Designing a minibinder for the bacterial [ribosomal protein bS18]-alanine N-acetyltransferase

The binder covers a stretch of strands and neighbouring loops on the bacterial [ribosomal protein bS18]-alanine N-acetyltransferase, where aromatic and aliphatic side chains lie among charged ones. All structures and outcomes here are computed predictions, with no experiment behind them.

Target sequence: MAEKPPARIRKFVVGDINKILEIEEQAFPKTPYTKETFLNYANRLPDTFIIVESGKDIIGYIIFDMSGHVHSTAVKTGYRKKGFGKKLFKHALMCVEKKLWLEVRSKNRAAIEFYKRMGMKIISTIPGYYGNDDALILVLNHKK

Starting binder, 65 residues: EEEEEEEEEEEEEEEEFLEYDELIRKLRALIIENEDNPEIRRQIEETIREIIKETGFARFAQFFR

Structure prediction before any mutation:
Amino acid sequence: MAEKPPARIRKFVVGDINKILEIEEQAFPKTPYTKETFLNYANRLPDTFIIVESGKDIIGYIIFDMSGHVHSTAVKTGYRKKGFGKKLFKHALMCVEKKLWLEVRSKNRAAIEFYKRMGMKIISTIPGYYGNDDALILVLNHKK
Amino acid sequence: EEEEEEEEEEEEEEEEFLEYDELIRKLRALIIENEDNPEIRRQIEETIREIIKETGFARFAQFFR
Repeated sequence: MAEKPPARIRKFVVGDINKILEIEEQAFPKTPYTKETFLNYANRLPDTFIIVESGKDIIGYIIFDMSGHVHSTAVKTGYRKKGFGKKLFKHALMCVEKKLWLEVRSKNRAAIEFYKRMGMKIISTIPGYYGNDDALILVLNHKK
Repeated sequence: EEEEEEEEEEEEEEEEFLEYDELIRKLRALIIENEDNPEIRRQIEETIREIIKETGFARFAQFFR
């Protein structure tokens, strides 16, 4: 019998940094953000650098701004498809006035599937943005 | 001397990429502002494609997120 893990949403604090870097290297092994990049985000966007945790494990994060732009998000590999991403996106959507939006490589099928499960829609494609790969622009609209 | 010139060229290329990246980011934000107008979105998409083509933007973007 599978039980839902307890999930808690809170703001990033500097003590989280090493666990965030572990998640980042799993999720983006070719282009991980550096410690300095995350700390710069924490300084610029302290209220919208959000983590989700289960027990004492940090499971994922989302960094967004009040315009609704999602700068980065990731969920630990072993915890995907268990509602943690939805909790992050739901929180972010409740924080912003209108919508969330982001860009993703067209060949990143796992991320696209994840974003579609969050309810995002593709509204634009920029062919050749990355060379042999396109950029997709996705939006999640907020209902008022 | 030659090493210094090569290093300066690499820095100039990164600065140009960052400038075009910022411009394209603003254009992507404009797509979002015009979500409900497909014709305007198409024009912006075309402008971005022209910038990418003329500047070689993809040569740098392919290595970034």

Each mutant is built on the current lead, initially the starting binder, and compared with it. Edited residues belong to the binder, and the residues they touch belong to the target.

1. Binder Phe57, in helix 3, rests against target Tyr129. Does p.Phe57Arg give the target a stronger partner than the current lead? No, a weaker one is predicted. Arginine keeps the packing and hydrogen-bonds to Tyr129, but binder Gln62 and Phe64 lose their backbone bonds to Arg105. The new bonds may not repay the cost of partly burying a charge.

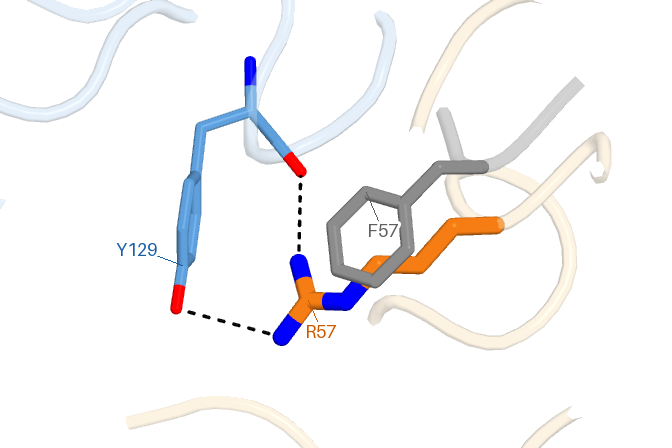
The p.Phe57Arg edit beside target Tyr129, with the old side chain gray, the new one orange and target residues blue. Dashes in these pictures mark polar contacts in a single prediction; a bond that most other predictions lack is treated as absent in the text.

2. Binder Glu45, in helix 2, hydrogen-bonds to Ser124. Terminal Arg65 forms a salt bridge with Glu24, lies against Phe28 and Tyr33, and bonds to Ser72 and the Thr31 backbone. Can I order p.Glu45Tyr with p.Arg65Met without worrying about losing binding? No, predicted binding drops sharply. The mutant cannot be placed reliably on the target. Lost polar anchoring is a plausible cause, though neither edit is isolated.

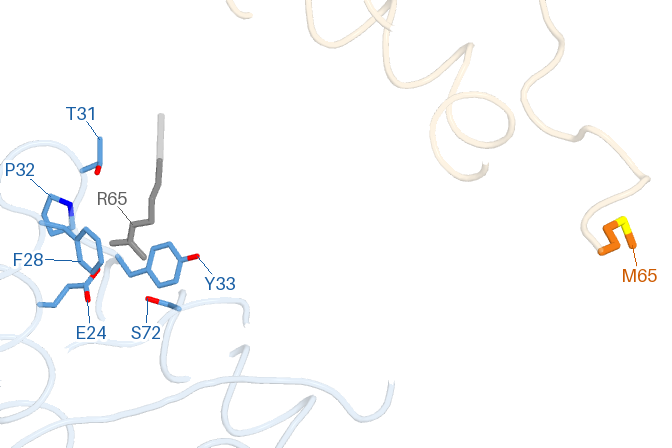
The p.Arg65Met edit, overlaid on the earlier pose, near target Glu24, Phe28, Tyr33 and Ser72.

3. In binder helix 1, Arg28 pairs with Glu103, bonds to Tyr129 and touches Ile137, while Ile32 contacts Lys99 and Trp101. Do p.Arg28Ile and p.Ile32Phe together affect binding? They seem to: modelled binding weakens. Ile28 touches Trp101 and Ile137 but leaves Glu103 and Tyr129, and Phe32 additionally reaches Ile123, Ile137 and Val139. Binder Ile24 and Ala29 lose their packing, suggesting that the helix sits less well.

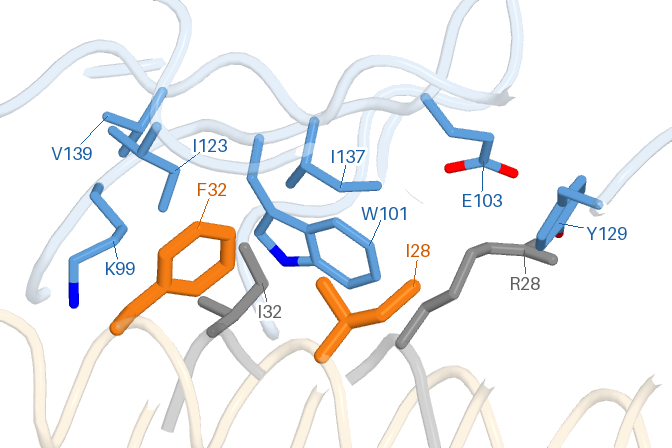
The p.Arg28Ile and p.Ile32Phe edits among target Lys99, Trp101, Glu103 and Ile137.

4. Binder Ile32 lies against the target's Lys99 and Trp101. Would p.Ile32Val be a gain or a loss for binding? A predicted gain. Valine keeps both partners, touches Val139 and adds a backbone hydrogen bond with Lys99. The smaller side chain probably lets the helix settle closer. This mutant becomes the current lead.

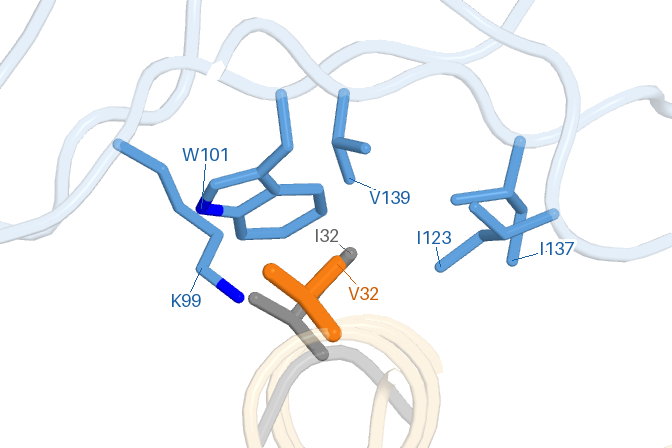
The p.Ile32Val edit near target Lys99, Trp101 and Val139.

5. Earlier in binder helix 1, Asp21 grazes Tyr129 and Arg25 leans on His69. How do p.Asp21Leu and p.Arg25His alter the interaction? The computed interaction is enhanced. Leu21 still only brushes Tyr129, His25 adds contact with Trp101, and binder Arg65 gains a backbone bond with Tyr130. Less charged side chains may suit this aromatic surface, but neither edit can be credited alone. Both are carried forward.

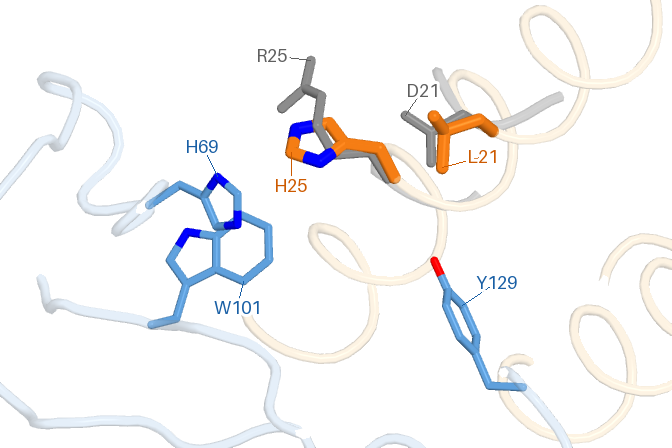
The p.Asp21Leu and p.Arg25His edits with target His69, Trp101 and Tyr129.

6. Binder Arg28 forms a salt bridge with Glu103 amid Trp101, Ile126 and Ile137. Binder Glu35, in a loop, pairs with Lys99 and bonds to Asn141. After p.Arg28Glu and p.Glu35Lys, how well does this binder bind? Far less well, the prediction says. No dependable bound arrangement emerges. Each reversal would bring like charges together, so repulsion is a likely cause.

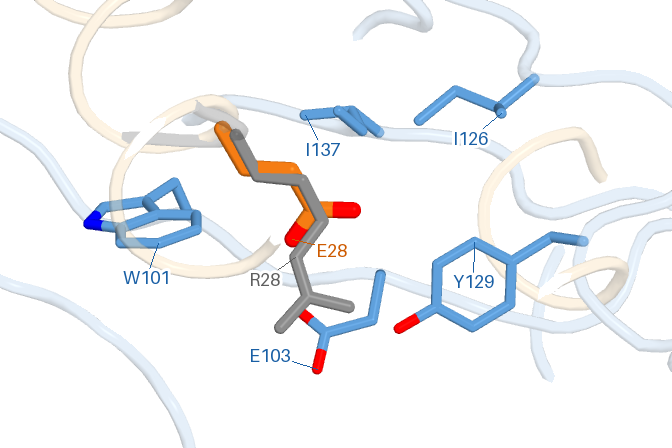
The p.Arg28Glu edit, overlaid on the earlier pose, near target Trp101, Glu103 and Tyr129.

7. Binder Arg65 pairs with Glu24 and bonds to Ser72 beside Phe28 and Tyr33. Does p.Arg65His make a stronger partner than the current lead? No, a weaker one is expected. Histidine keeps the aromatic contacts, but the salt bridge becomes a hydrogen bond and the Ser72 and Thr31 bonds disappear. This site appears to prefer a long, positively charged side chain.

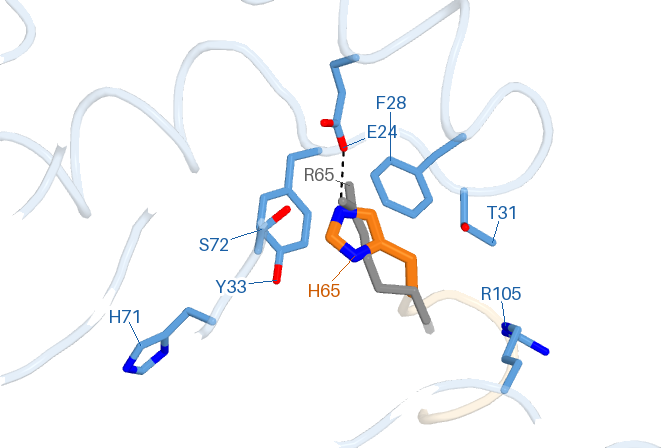
The p.Arg65His edit among target Glu24, Phe28, Tyr33 and Ser72.

8. Binder Arg28 holds Glu103 by a salt bridge and Tyr129 by a hydrogen bond, among hydrophobic neighbours. Can I order p.Arg28Met without worrying about losing binding? Yes, binding is predicted to improve. Methionine fits against Trp101, Glu103, Tyr129 and Ile137, while binder His25 leaves Trp101 and hydrogen-bonds to Glu103 and Tyr129. A flexible nonpolar chain seems to suit this spot, with histidine taking over the polar role. The edit joins the current lead.

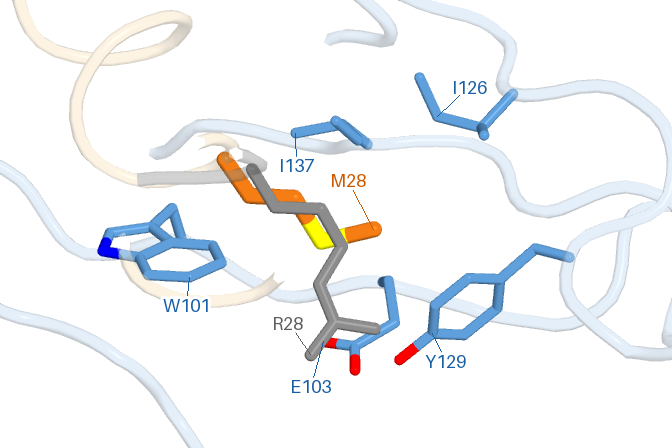
The p.Arg28Met edit among target Trp101, Glu103, Tyr129 and Ile137.

9. Binder Glu45 bonds to Ser124 and touches Ile126, while Ala61 in helix 3 skims Tyr130. Do p.Glu45Arg and p.Ala61Tyr affect binding? Apparently so: computed binding weakens. Arg45 keeps the Ser124 bond and Tyr61 meets Tyr130 and Gly131, but binder Arg49 leaves Pro127. Added bulk at either position may disturb the fit.

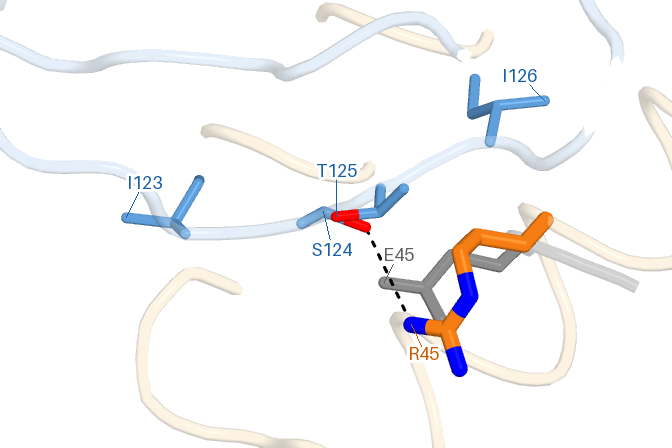
The p.Glu45Arg edit beside target Ser124 and Ile126.

10. Binder Arg65 reaches Glu24 and Ser72 while touching Phe28, Thr31 and Tyr33. Would p.Arg65Lys be a gain or a loss? Neither, as modelled. Lysine preserves those contacts, including the salt bridge, and adds a hydrogen bond to target Tyr61. Length and positive charge seem to suffice. The current lead keeps arginine.

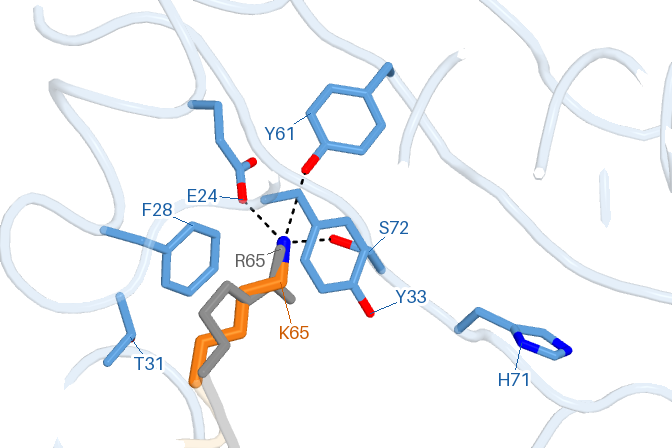
The p.Arg65Lys edit among target Glu24, Tyr33, Tyr61 and Ser72.

11. Binder Arg49, in helix 2, rests on Pro127. How does p.Arg49Ile alter the interaction? It leaves predicted binding essentially unaltered. Isoleucine also touches Pro127, suggesting that this contact needs only a hydrocarbon surface. The edit is not kept.

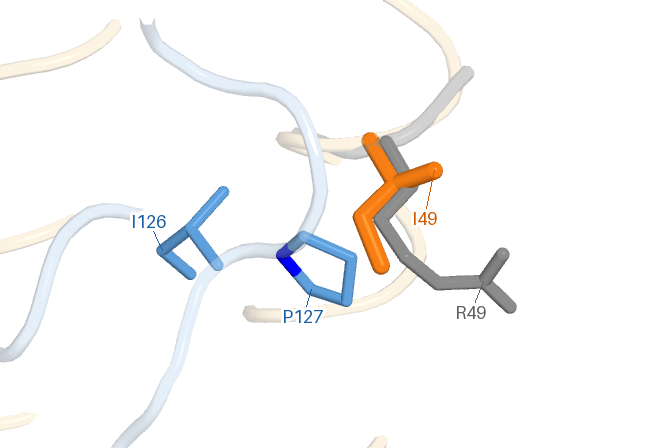
The p.Arg49Ile edit beside target Ile126 and Pro127.

12. Binder Ala29, in helix 1, touches Trp101. After p.Ala29Phe, how well does this binder bind? About as well as before, by prediction. The ring keeps Trp101 and reaches Ser67, so there seems to be room here but little reward for filling it. Alanine stays.

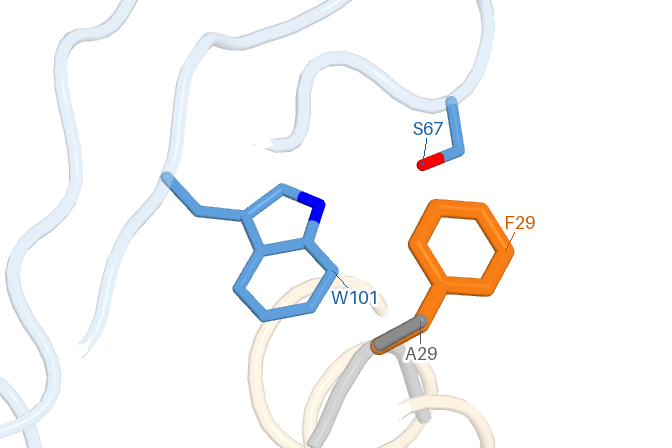
The p.Ala29Phe edit beside target Ser67 and Trp101.

13. Binder Met28 nestles among Trp101, Glu103, Tyr129 and Ile137, and Arg65 engages the site around Glu24. Do p.Met28Tyr and p.Arg65Val give the target a stronger partner? No, a much weaker one is predicted. Tyrosine retains methionine's contacts and adds Ile126, whereas valine touches only Phe28. Losing the terminal salt bridge and hydrogen bonds is the likelier cause, though tyrosine may contribute.

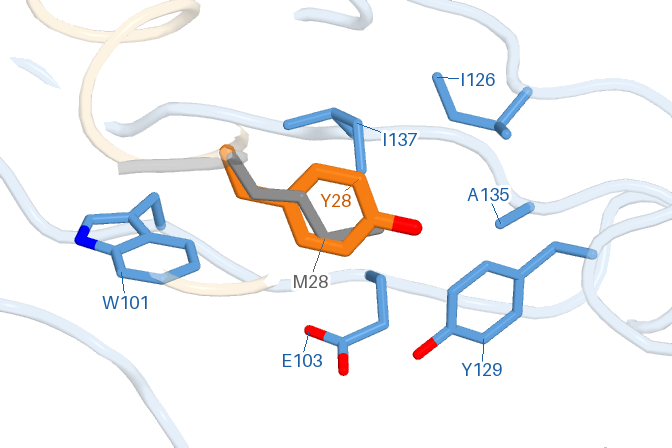
The p.Met28Tyr edit among target Trp101, Glu103, Ile126, Tyr129 and Ile137.

14. Binder Ile24, in helix 1, lies against Tyr129. Can I order p.Ile24Lys without risking binding? No, expected binding falls steeply. Lysine still touches Tyr129 and forms a salt bridge with Glu103, but binder His25 loses its bonds to both. Binder Glu14 newly meets Thr34, Glu36 and Thr37, hinting at a shifted pose. Lysine may displace histidine while burying a charge at a nonpolar position.

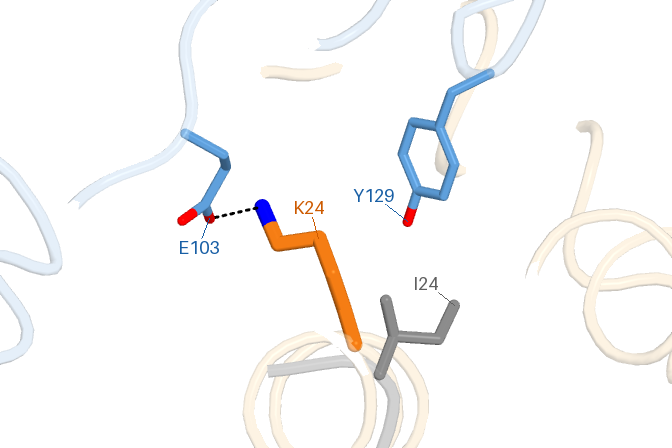
The p.Ile24Lys edit near target Glu103 and Tyr129, with the old binder overlaid on the new pose.

15. Binder Ala29 touches Trp101, and Ala58 in helix 3 just reaches Gly131. Do p.Ala29Glu and p.Ala58Val affect binding? They don't appear to in the prediction. Glu29 contacts Ser67 and Trp101, and Val58 sits more fully against Gly131. Both positions seem tolerant, although opposing effects could cancel. Neither edit is retained.

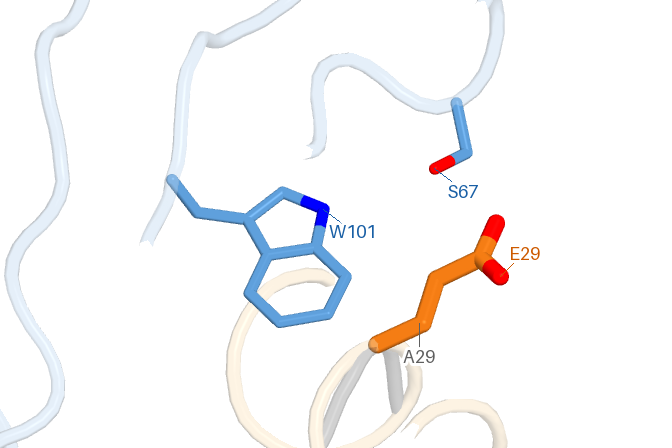
The p.Ala29Glu edit beside target Ser67 and Trp101.

16. Binder Phe64, in the terminal loop, lies against Tyr129 and Tyr130. Would p.Phe64Tyr be a gain or a loss? Neither is predicted. Tyrosine gives up that packing, while it and binder Gln62 gain backbone bonds with Arg105, perhaps an even trade. The current lead is unchanged.

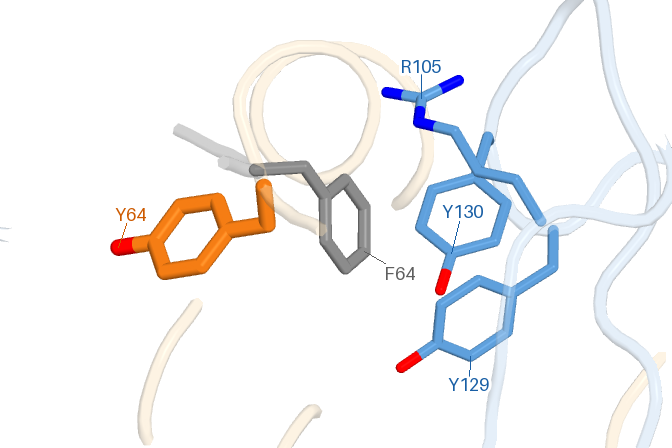
The p.Phe64Tyr edit near target Arg105, Tyr129 and Tyr130.

17. Binder Ile48, in helix 2, meets Ile126. How does p.Ile48Trp alter the interaction? The modelled interaction is greatly diminished. Tryptophan still touches Ile126, although binder Glu45 no longer does. Binder Leu21 and His25 lose their hold on Tyr129, but that also happens in neutral mutants, so the contacts explain little. The large ring may simply crowd the site.

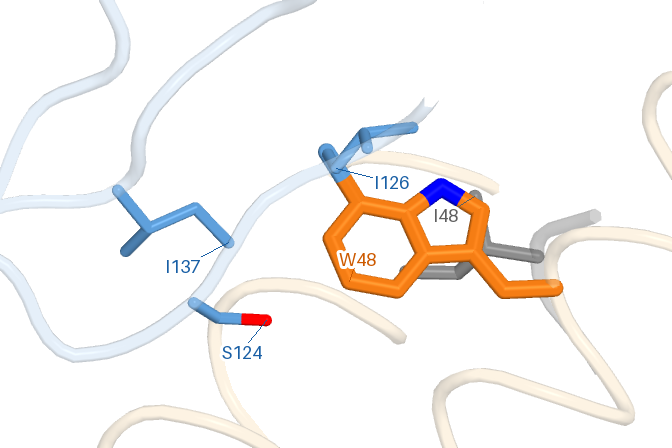
The p.Ile48Trp edit near target Ser124, Ile126 and Ile137.

The best design is mutant 8, which carries p.Asp21Leu, p.Arg25His, p.Arg28Met and p.Ile32Val and is predicted to bind far better than the starting binder.

Final sequence: EEEEEEEEEEEEEEEEFLEYLELIHKLMALIVENEDNPEIRRQIEETIREIIKETGFARFAQFFR

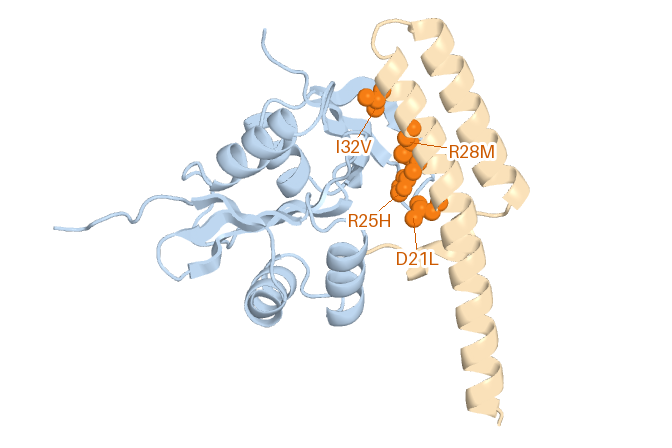
The final complex, with the target pale blue, the binder pale orange and side chains that differ from the start as orange spheres.

The predictions favor a mostly nonpolar face on binder helix 1 against target Trp101, Tyr129 and Ile137, with isoleucine at 24, flexible methionine at 28 and compact valine at 32. Binder His25, introduced alongside Leu21, supplies hydrogen bonds to Glu103 and Tyr129. At binder position 65, they favor arginine or lysine, long and charged enough to pair with target Glu24. They also support keeping binder Ile48 and Phe57 and, less certainly because they change only in paired edits, Glu35 and Glu45. Binder positions 29, 49, 58 and 64 accept the edits tried without benefit.

The predictions disfavor positive charge at binder positions 24 and 57, tryptophan at 48, a short or neutral side chain at 65, and reversing the charges at 28 and 35 together. An added contact, even a salt bridge, does not by itself mean stronger predicted binding.